Student: The target is large ribosomal subunit protein bL9: MDVILLERINKLGQMGETVKVRDGYARNFLLPQGKALRANAANKTRFETERATLEARNLERKSEAQTVAEALAGKSFIVVRSAGETGQLYGSVAARDVVEILGAEGFNIGRNQVELNTPIKTIGLHNVTLHLHAEVELQVELNVARSAEEAERQSKGESLTSADAIYGVDEDALRPEDFFDPEADGNEDDE

The starting nanobody is: QVQLVESGGGLVQAGGSLRLSCGASGTDFIVIAMGWYRQASGKQRELVASITIDGSTKYADSVKGRFTISRDNAKNTVYLQMNSLKPEDTAVYYCKADLRLRNVRIFYWGQGTQVTVSS

Predicted starting complex, target first:
Amino acid sequence: MDVILLERINKLGQMGETVKVRDGYARNFLLPQGKALRANAANKTRFETERATLEARNLERKSEAQTVAEALAGKSFIVVRSAGETGQLYGSVAARDVVEILGAEGFNIGRNQVELNTPIKTIGLHNVTLHLHAEVELQVELNVARSAEEAERQSKGESLTSADAIYGVDEDALRPEDFFDPEADGNEDDE
Amino acid sequence: QVQLVESGGGLVQAGGSLRLSCGASGTDFIVIAMGWYRQASGKQRELVASITIDGSTKYADSVKGRFTISRDNAKNTVYLQMNSLKPEDTAVYYCKADLRLRNVRIFYWGQGTQVTVSS
């Protein structure tokens, strides 16, 4: 089925692009959610008539995502789990656990917005990427510990040793490999 | 609020050149790194080139010697000079910015710009 995209969809195309998709994906996801129109002359004209409105909606959603990112910036995400003496969790922290943790802090983030390639299986400070918008990604830190007291020690150690943000010049800022995103493929294809 | 402004894409014949630009605008952020990714139809998005705040660069093997990334520190703008373009370079090119905003590291993507290289 050929469809006209009403927004940028990762791995499919840009707003206004006509793309061929599986019929089931169009009928069960794209069309019902208003993410695309069936490709025909009337809908191409309809898209062009609505283009400015659709672009304004994308900018509004991007701005909302930036506001959420700024609100998340002030939050600490402590995760208490059972673990052995070596720090190996008896279970794991998966994307659904991240959704629950963020939800408890008042952030409604969908599971498809959480980038966690493998479940977290050790204590410590772990980075998780949130896809708040197609154009906005946020890296949040989870503090996984055996107790709240251990989480506090991990936070203080990180705060004392990192000195990161010293005038914006830290070791992470000087490493090109931090810019390479091995997750550039496929991380938004489950919409 | 932060905005990325991309320009410079278009249609060019093989062997030609294009220059992409991407500027990060806004307040209260520090640009840690910027760069370019590309995605050809039906393919995965791949890194093309990146440049850090200290000027360190990295290139995909497929573009080394043909593409040059540079940065205007005063404008928080990155440029990709693409020379000796091949049909295989046809893709949507995305700017990516790695920013520090207060105590948070945020990654912004541009909307993408089409580069088409005809034979």
């Amino acid at each position: 089925m050929d469809v006209i995209l009403l927004e940028r969809i990762n791995k499919l195309g840009q707003m206004g692009e006509t793309v061929k998709v599986r019929d089931g994906y169009a009928r069960n996801f794209l069309l019902p959610q208003g993410k695309a129109l069936r490709a025909n002359a009337a809908n191409k004209t309809r898209f062009e008539t609505e283009r400015a409105t659709l672009e304004a909606r994308n900018l509004e959603r991007k701005s909302e995502a930036q506001t959420v990112a700024e609100a998340l910036a002030g939050k600490s995400f402590i995760v208490v789990r059972s673990a052995g003496e070596t720090g190996q969790l008896y279970g794991s922290v998966a994307a659904r656990d991240v959704v629950e943790i963020l939800g408890a802090e008042g952030f409604n983030i969908g599971r498809n917005q959480v980038e966690l390639n493998t479940p977290i299986k050790t204590i410590g400070l772990h980075n998780v990427t949130l896809h708040l918008h197609a154009e906005v990604e946020l890296q949040v830190e989870l503090n996984v510990a055996r107790s709240a007291e251990e989480a506090e020690r991990q936070s203080k150690g990180e705060s004392l040793t990192s000195a990161d943000a010293i005038y914006g010049v830290d070791e992470d800022a000087l490493r090109p490999e931090d810019f390479f995103d091995p997750e550039a493929d496929g991380n938004e294809d489950d919409e | 609020q932060v905005q990325l402004v991309e320009s410079g894409g278009g249609l060019v014949q093989a062997g030609g050149s294009l220059r992409l630009s991407c500027g990060a605008s806004g307040t209260d952020f520090i640009v840690i790194a910027m760069g370019w990714y590309r995605q050809a139809s039906g393919k995965q998005r791949e890194l093309v080139a990146s440049i850090t705040i200290d000027g360190s660069t990295k290139y995909a093997d497929s573009v080394k010697g043909r593409f040059t990334i540079s940065r205007d520190n005063a404008k928080n703008t990155v440029y990709l000079q693409m020379n000796s373009l091949k049909p295989e370079d046809t893709a949507v090119y995305y700017c990516k910015a790695d920013l520090r905003l207060r105590n948070v590291r945020i990654f912004y993507w541009g909307q993408g710009t089409q580069v088409t290289v005809s034979s």

Where do they meet?

Tutor: Numbering each chain sequentially, binder R105, F107 and W109, in and just after CDR3, form backbone hydrogen bonds with target Q139, E137 and E135. CDR3 also rests against the target helix bearing Q66, E70 and A73, while several binder residues meet the target's acidic tail around F179. All structures and binding effects here are computed, with no experimental test.

Student: Binder R100 only grazes target A165. Does R100K give better affinity than the start?

Tutor: No, predicted affinity is about equal, so the start remains our baseline. Lysine leans on target I166 and keeps the positive charge, which may make it an adequate substitute.

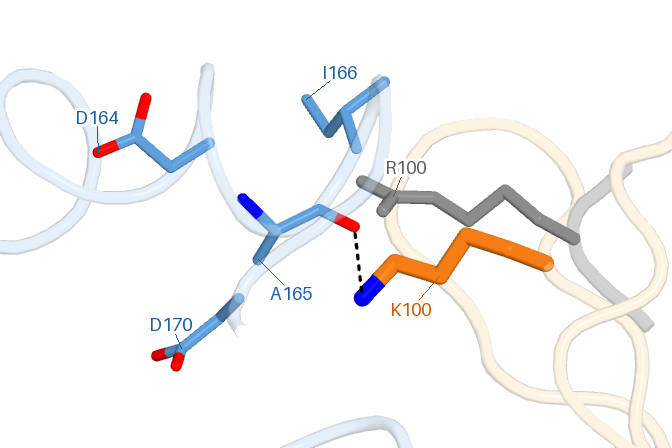
R100K near target D164, A165, I166 and D170, with the old side chain gray, the new orange and the target blue. The close-ups each come from a single predicted structure, whose polar contacts are dashed; a bond that most other predictions lack is treated as absent in the text.

Student: Binder R105 pairs with the backbone of target Q139. If I introduce R105K, does binding go down?

Tutor: No, it is predicted to hold steady, and the baseline stays. Lysine keeps that bond and adds packing against Q139, while binder R102 loses its hydrogen bond to target E70. The pairing apparently doesn't require arginine.

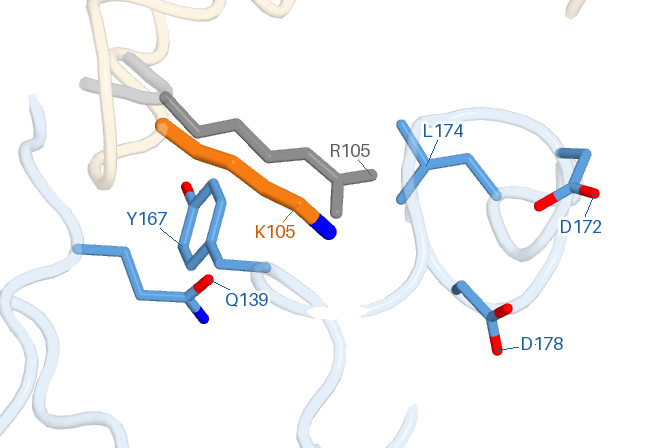
R105K with target Q139, Y167, D172, L174 and D178.

Student: Binder I30 has no stable contact, M34 brushes target F179, and L101 touches target E70. How would you classify I30H, M34W and L101H together?

Tutor: Affinity-reducing, by prediction. The model cannot place this variant reliably, and this step doesn't separate the three swaps.

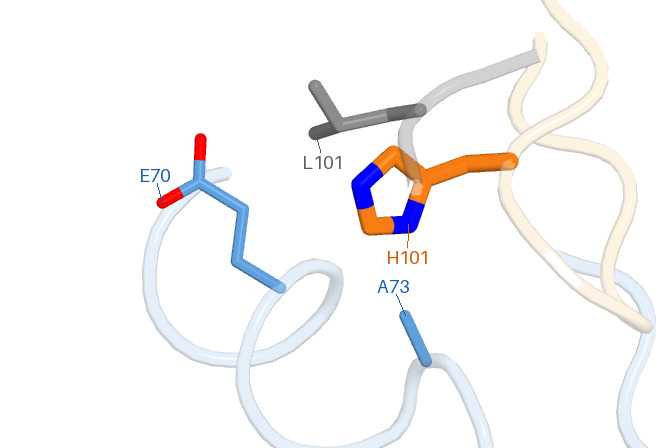
L101H with target E70 and A73.

Student: Binder I106 rests against target L138. Does I106T give better affinity than the baseline?

Tutor: No, poorer predicted affinity, with no dependable binding geometry. Threonine is smaller and more polar, so it probably suits this hydrophobic patch less well.

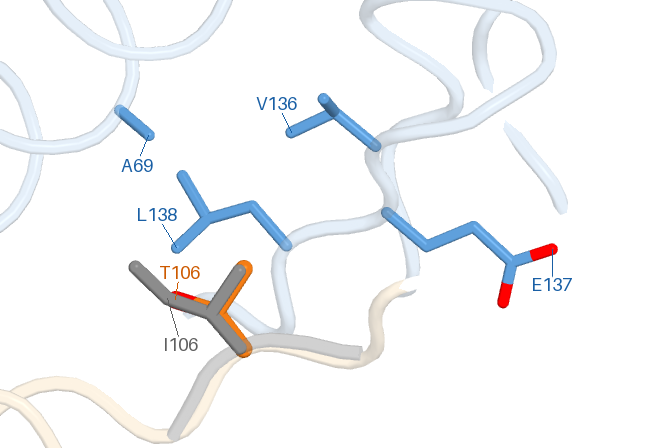
I106T laid onto the earlier design's pose, with target A69, V136, E137 and L138.

Student: Binder D98 lies against target F179. Does binding drop with D98E?

Tutor: No, modelled binding holds steady, so D98 stays. The binder shifts, but glutamate still meets F179, suggesting room for a longer side chain of the same charge.

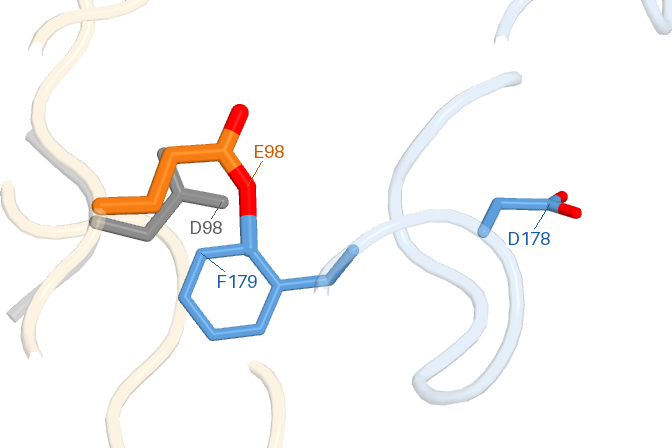
D98E with target D178 and F179.

Student: Back at binder R105, the backbone partner of target Q139, is R105E affinity-enhancing, affinity-reducing or neutral?

Tutor: Affinity-reducing in the model, and its placement is uncertain. Since lysine is tolerated, a plausible cause is repulsion between glutamate and acidic target residues such as D172 and D178.

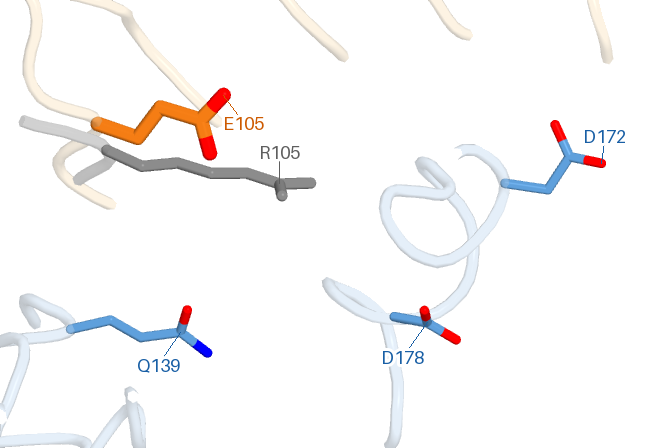
R105E with target Q139, D172 and D178.

Student: Binder I30 and I32 lack stable contacts, and S50 touches target F179. Do I30T, I32T and S50N together improve affinity?

Tutor: Yes, predicted affinity is better, and all three enter the baseline. None of the new residues holds a steady contact. The binder shifts, its V2 backbone gaining a hydrogen bond to target K62, while its D98 and R102 let go of target F179 and E70. These contacts don't clearly explain the gain, and no single swap can take credit.

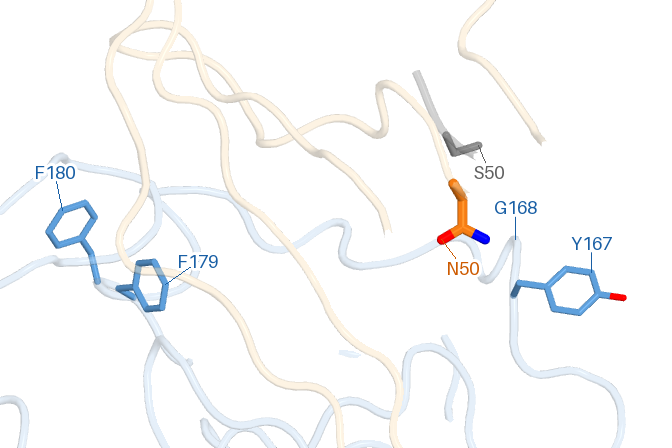
S50N with target Y167, G168, F179 and F180.

Student: Binder Y108 sits against target Q66 and V136. If I introduce Y108I, does binding go down?

Tutor: No, it is expected to hold, and Y108 stays. Isoleucine keeps both contacts in a shifted pose. Other contacts are traded: target K62, for example, bonds to the backbone of binder W109 instead of V2. The aromatic ring seems dispensable here.

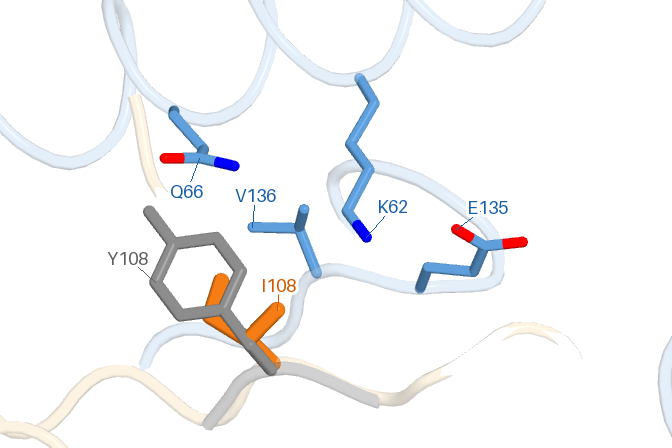
Y108I, with the old binder laid onto the new pose, beside target K62, Q66, E135 and V136.

Student: Binder R100 now skims target I166. How would you classify R100E?

Tutor: As affinity-reducing, by prediction. The pose moves and glutamate finds no lasting contact. Lysine's earlier tolerance suggests that charge matters, perhaps because the nearby target tail is acidic.

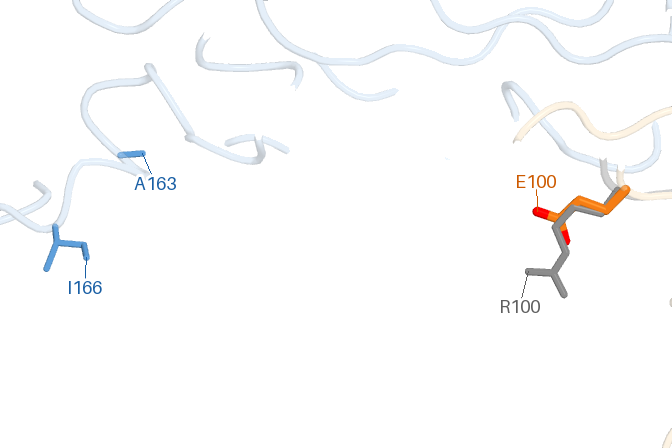
R100E with target A163 and I166.

Student: Binder F107 pairs with the backbone of target E137 and lies across E137 and Q139. Does F107D give better affinity?

Tutor: No, far poorer predicted affinity, with no reliable placement. Aspartate removes a broad nonpolar surface and puts negative charge beside target E137, and both probably hurt.

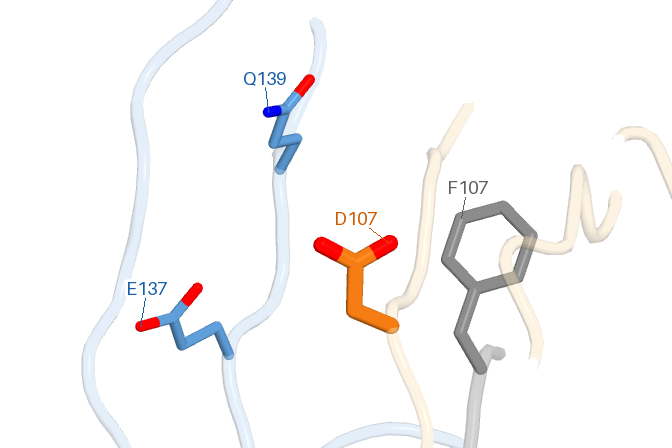
F107D with target E137 and Q139.

Student: Binder R105 now rests on target Q139 as well as pairing with its backbone. Does binding fall with R105I?

Tutor: No, predicted binding goes up, and R105I joins the baseline. The backbone bond survives, and a shift brings binder I106 against target A69. Beta-branched isoleucine favors an extended strand, which may steady the pairing. Positive charge thus looks unnecessary here, although negative charge is disfavored.

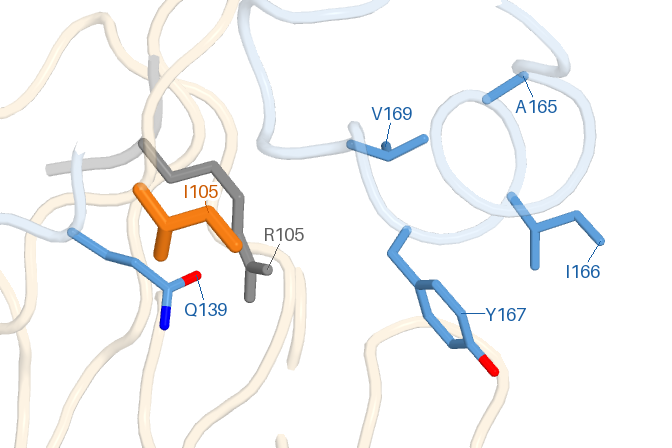
R105I with target Q139, A165, I166, Y167 and V169.

Student: Binder D54 has no stable contact, F107 meets target E137 and Q139, and Y108 meets target Q66 and V136. Classify D54N, F107Y and Y108A together.

Tutor: Strongly affinity-reducing in the prediction, with no trustworthy pose. Alanine may forfeit packing that tyrosine and isoleucine both supply at 108, but the other swaps could contribute too.

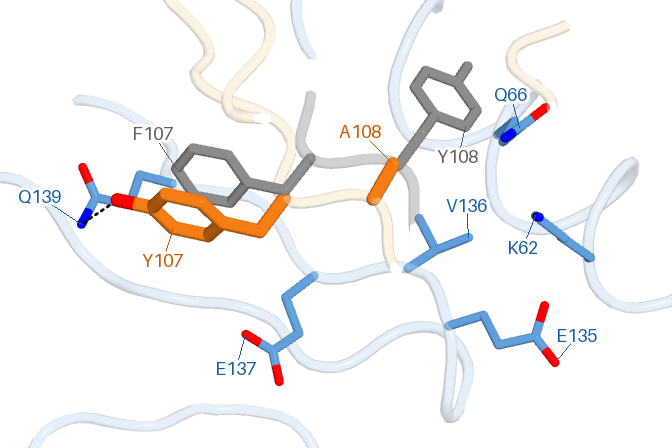
F107Y and Y108A with target K62, Q66, E135, V136, E137 and Q139.

Student: Binder L101 touches target E70 and A73. Does L101H alone give better affinity than the baseline?

Tutor: No, far poorer computed affinity. Histidine keeps only the A73 contact, the pose shifts, and binder N103 loses a hydrogen bond to the backbone of target K75. A flat, polar ring probably fits this helix less well than leucine, which is consistent with the earlier combination containing L101H.

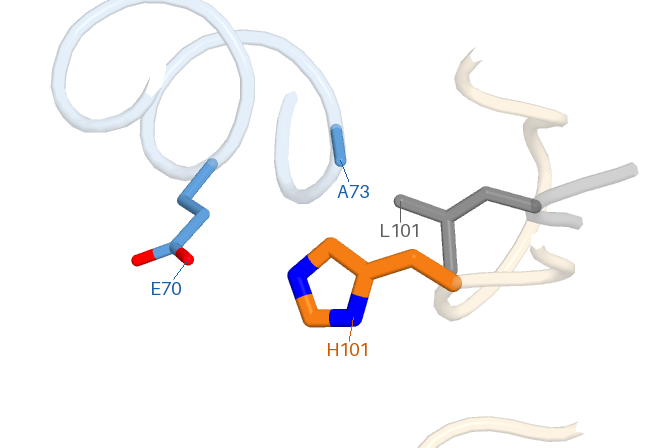
L101H beside target E70 and A73.

Student: Binder V104 contacts target A73 and L138. If I introduce V104A, does binding go down?

Tutor: No, it is predicted to rise, and V104A enters the baseline. Alanine keeps A73 but leaves L138, and binder N103 loses its bond to target K75 here too, so that loss alone is unlikely to explain the previous step. A smaller side chain may let the shifted loop settle more comfortably, though the contacts don't account for the gain.

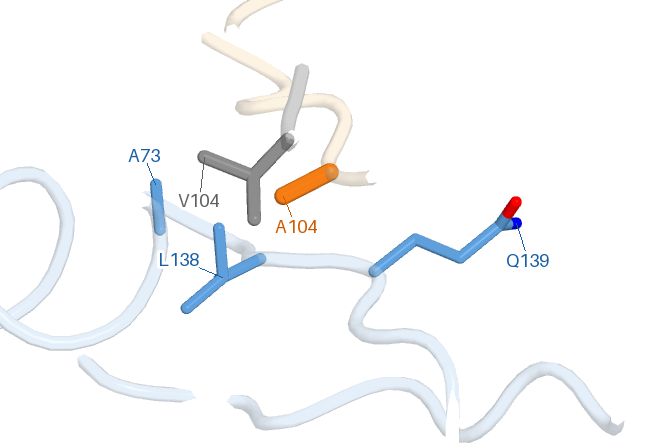
V104A with target A73, L138 and Q139.

Student: Binder F107 still lies across target E137 and Q139. Is F107I enhancing, reducing or neutral?

Tutor: Neutral for predicted affinity, so F107 stays. Isoleucine keeps the backbone bond and packing with E137, though it misses Q139. Given the aspartate result, nonpolar bulk seems to matter more than aromaticity.

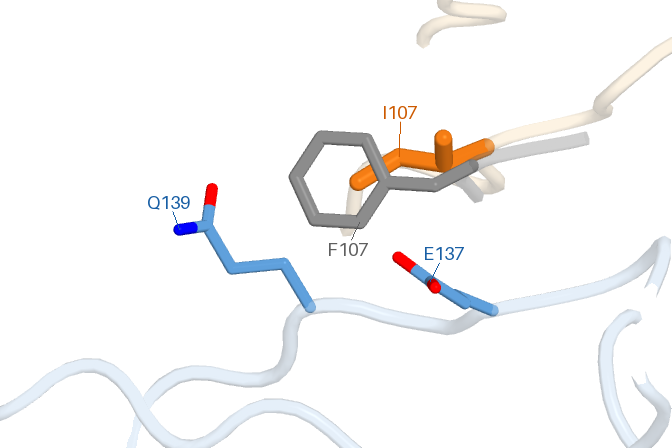
F107I with target E137 and Q139.

Student: Binder N103 grazes target E141, I105 pairs with target Q139, and F107 contacts target E137 and Q139. Do N103D, I105V and F107G together improve affinity?

Tutor: No, predicted affinity is far poorer. In a shifted pose, binder D103 only brushes target G74, and V105 skims target L138 without the Q139 bond. Binder G107 keeps its backbone bond but loses the packing, while binder K96 gains a salt bridge to target E137. Flexible glycine may loosen the strand, but no swap is isolated.

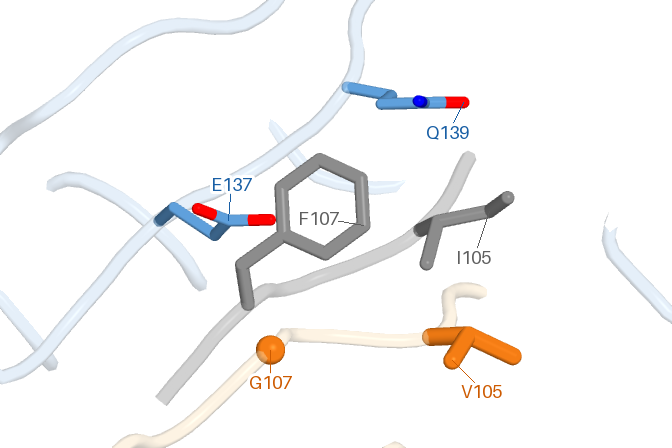
F107G and I105V with target E137 and Q139.

Student: Which design comes out best overall?

Tutor: The one carrying I30T, I32T, S50N, V104A and R105I: QVQLVESGGGLVQAGGSLRLSCGASGTDFTVTAMGWYRQASGKQRELVANITIDGSTKYADSVKGRFTISRDNAKNTVYLQMNSLKPEDTAVYYCKADLRLRNAIIFYWGQGTQVTVSS

Its predicted binding is far better than the start's, with moderate confidence in the modelled interface.

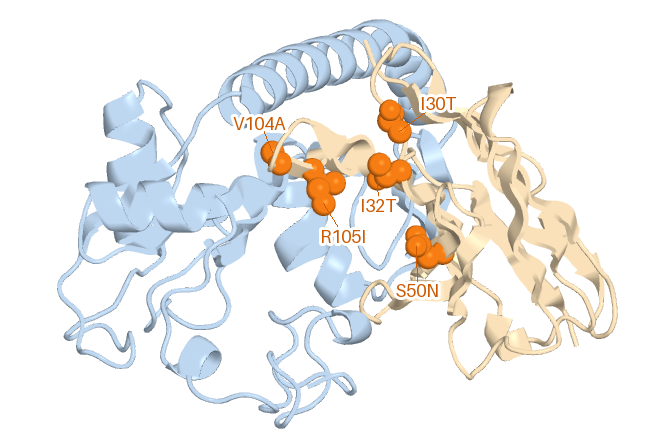
The final complex, with the target pale blue, the binder pale orange and side chains that differ from the start as orange spheres.

Student: So what does this target want from a binder?

Tutor: The predictions favor an extended strand in which binder 105, 107 and 109 pair with the backbones of target Q139, E137 and E135. Framework residues add support, with binder V2 bonding to target K62 and Q66, and binder G110 and Q111 to target R8 and Q14. The initial contacts with the target's tail don't persist.

For side chains, they favor leucine at binder 101 and a small alanine at 104 against target A73, isoleucine at 105, and isoleucine at 106 against target A69. Binder 107 and 108 suit bulky, largely nonpolar residues, and either accepts isoleucine in place of its ring. They disfavor acidic residues at 100, 105 and 107, histidine at 101 and threonine at 106. Stripping the bulk from 107 or 108 also looks risky, although that evidence comes only from combined swaps.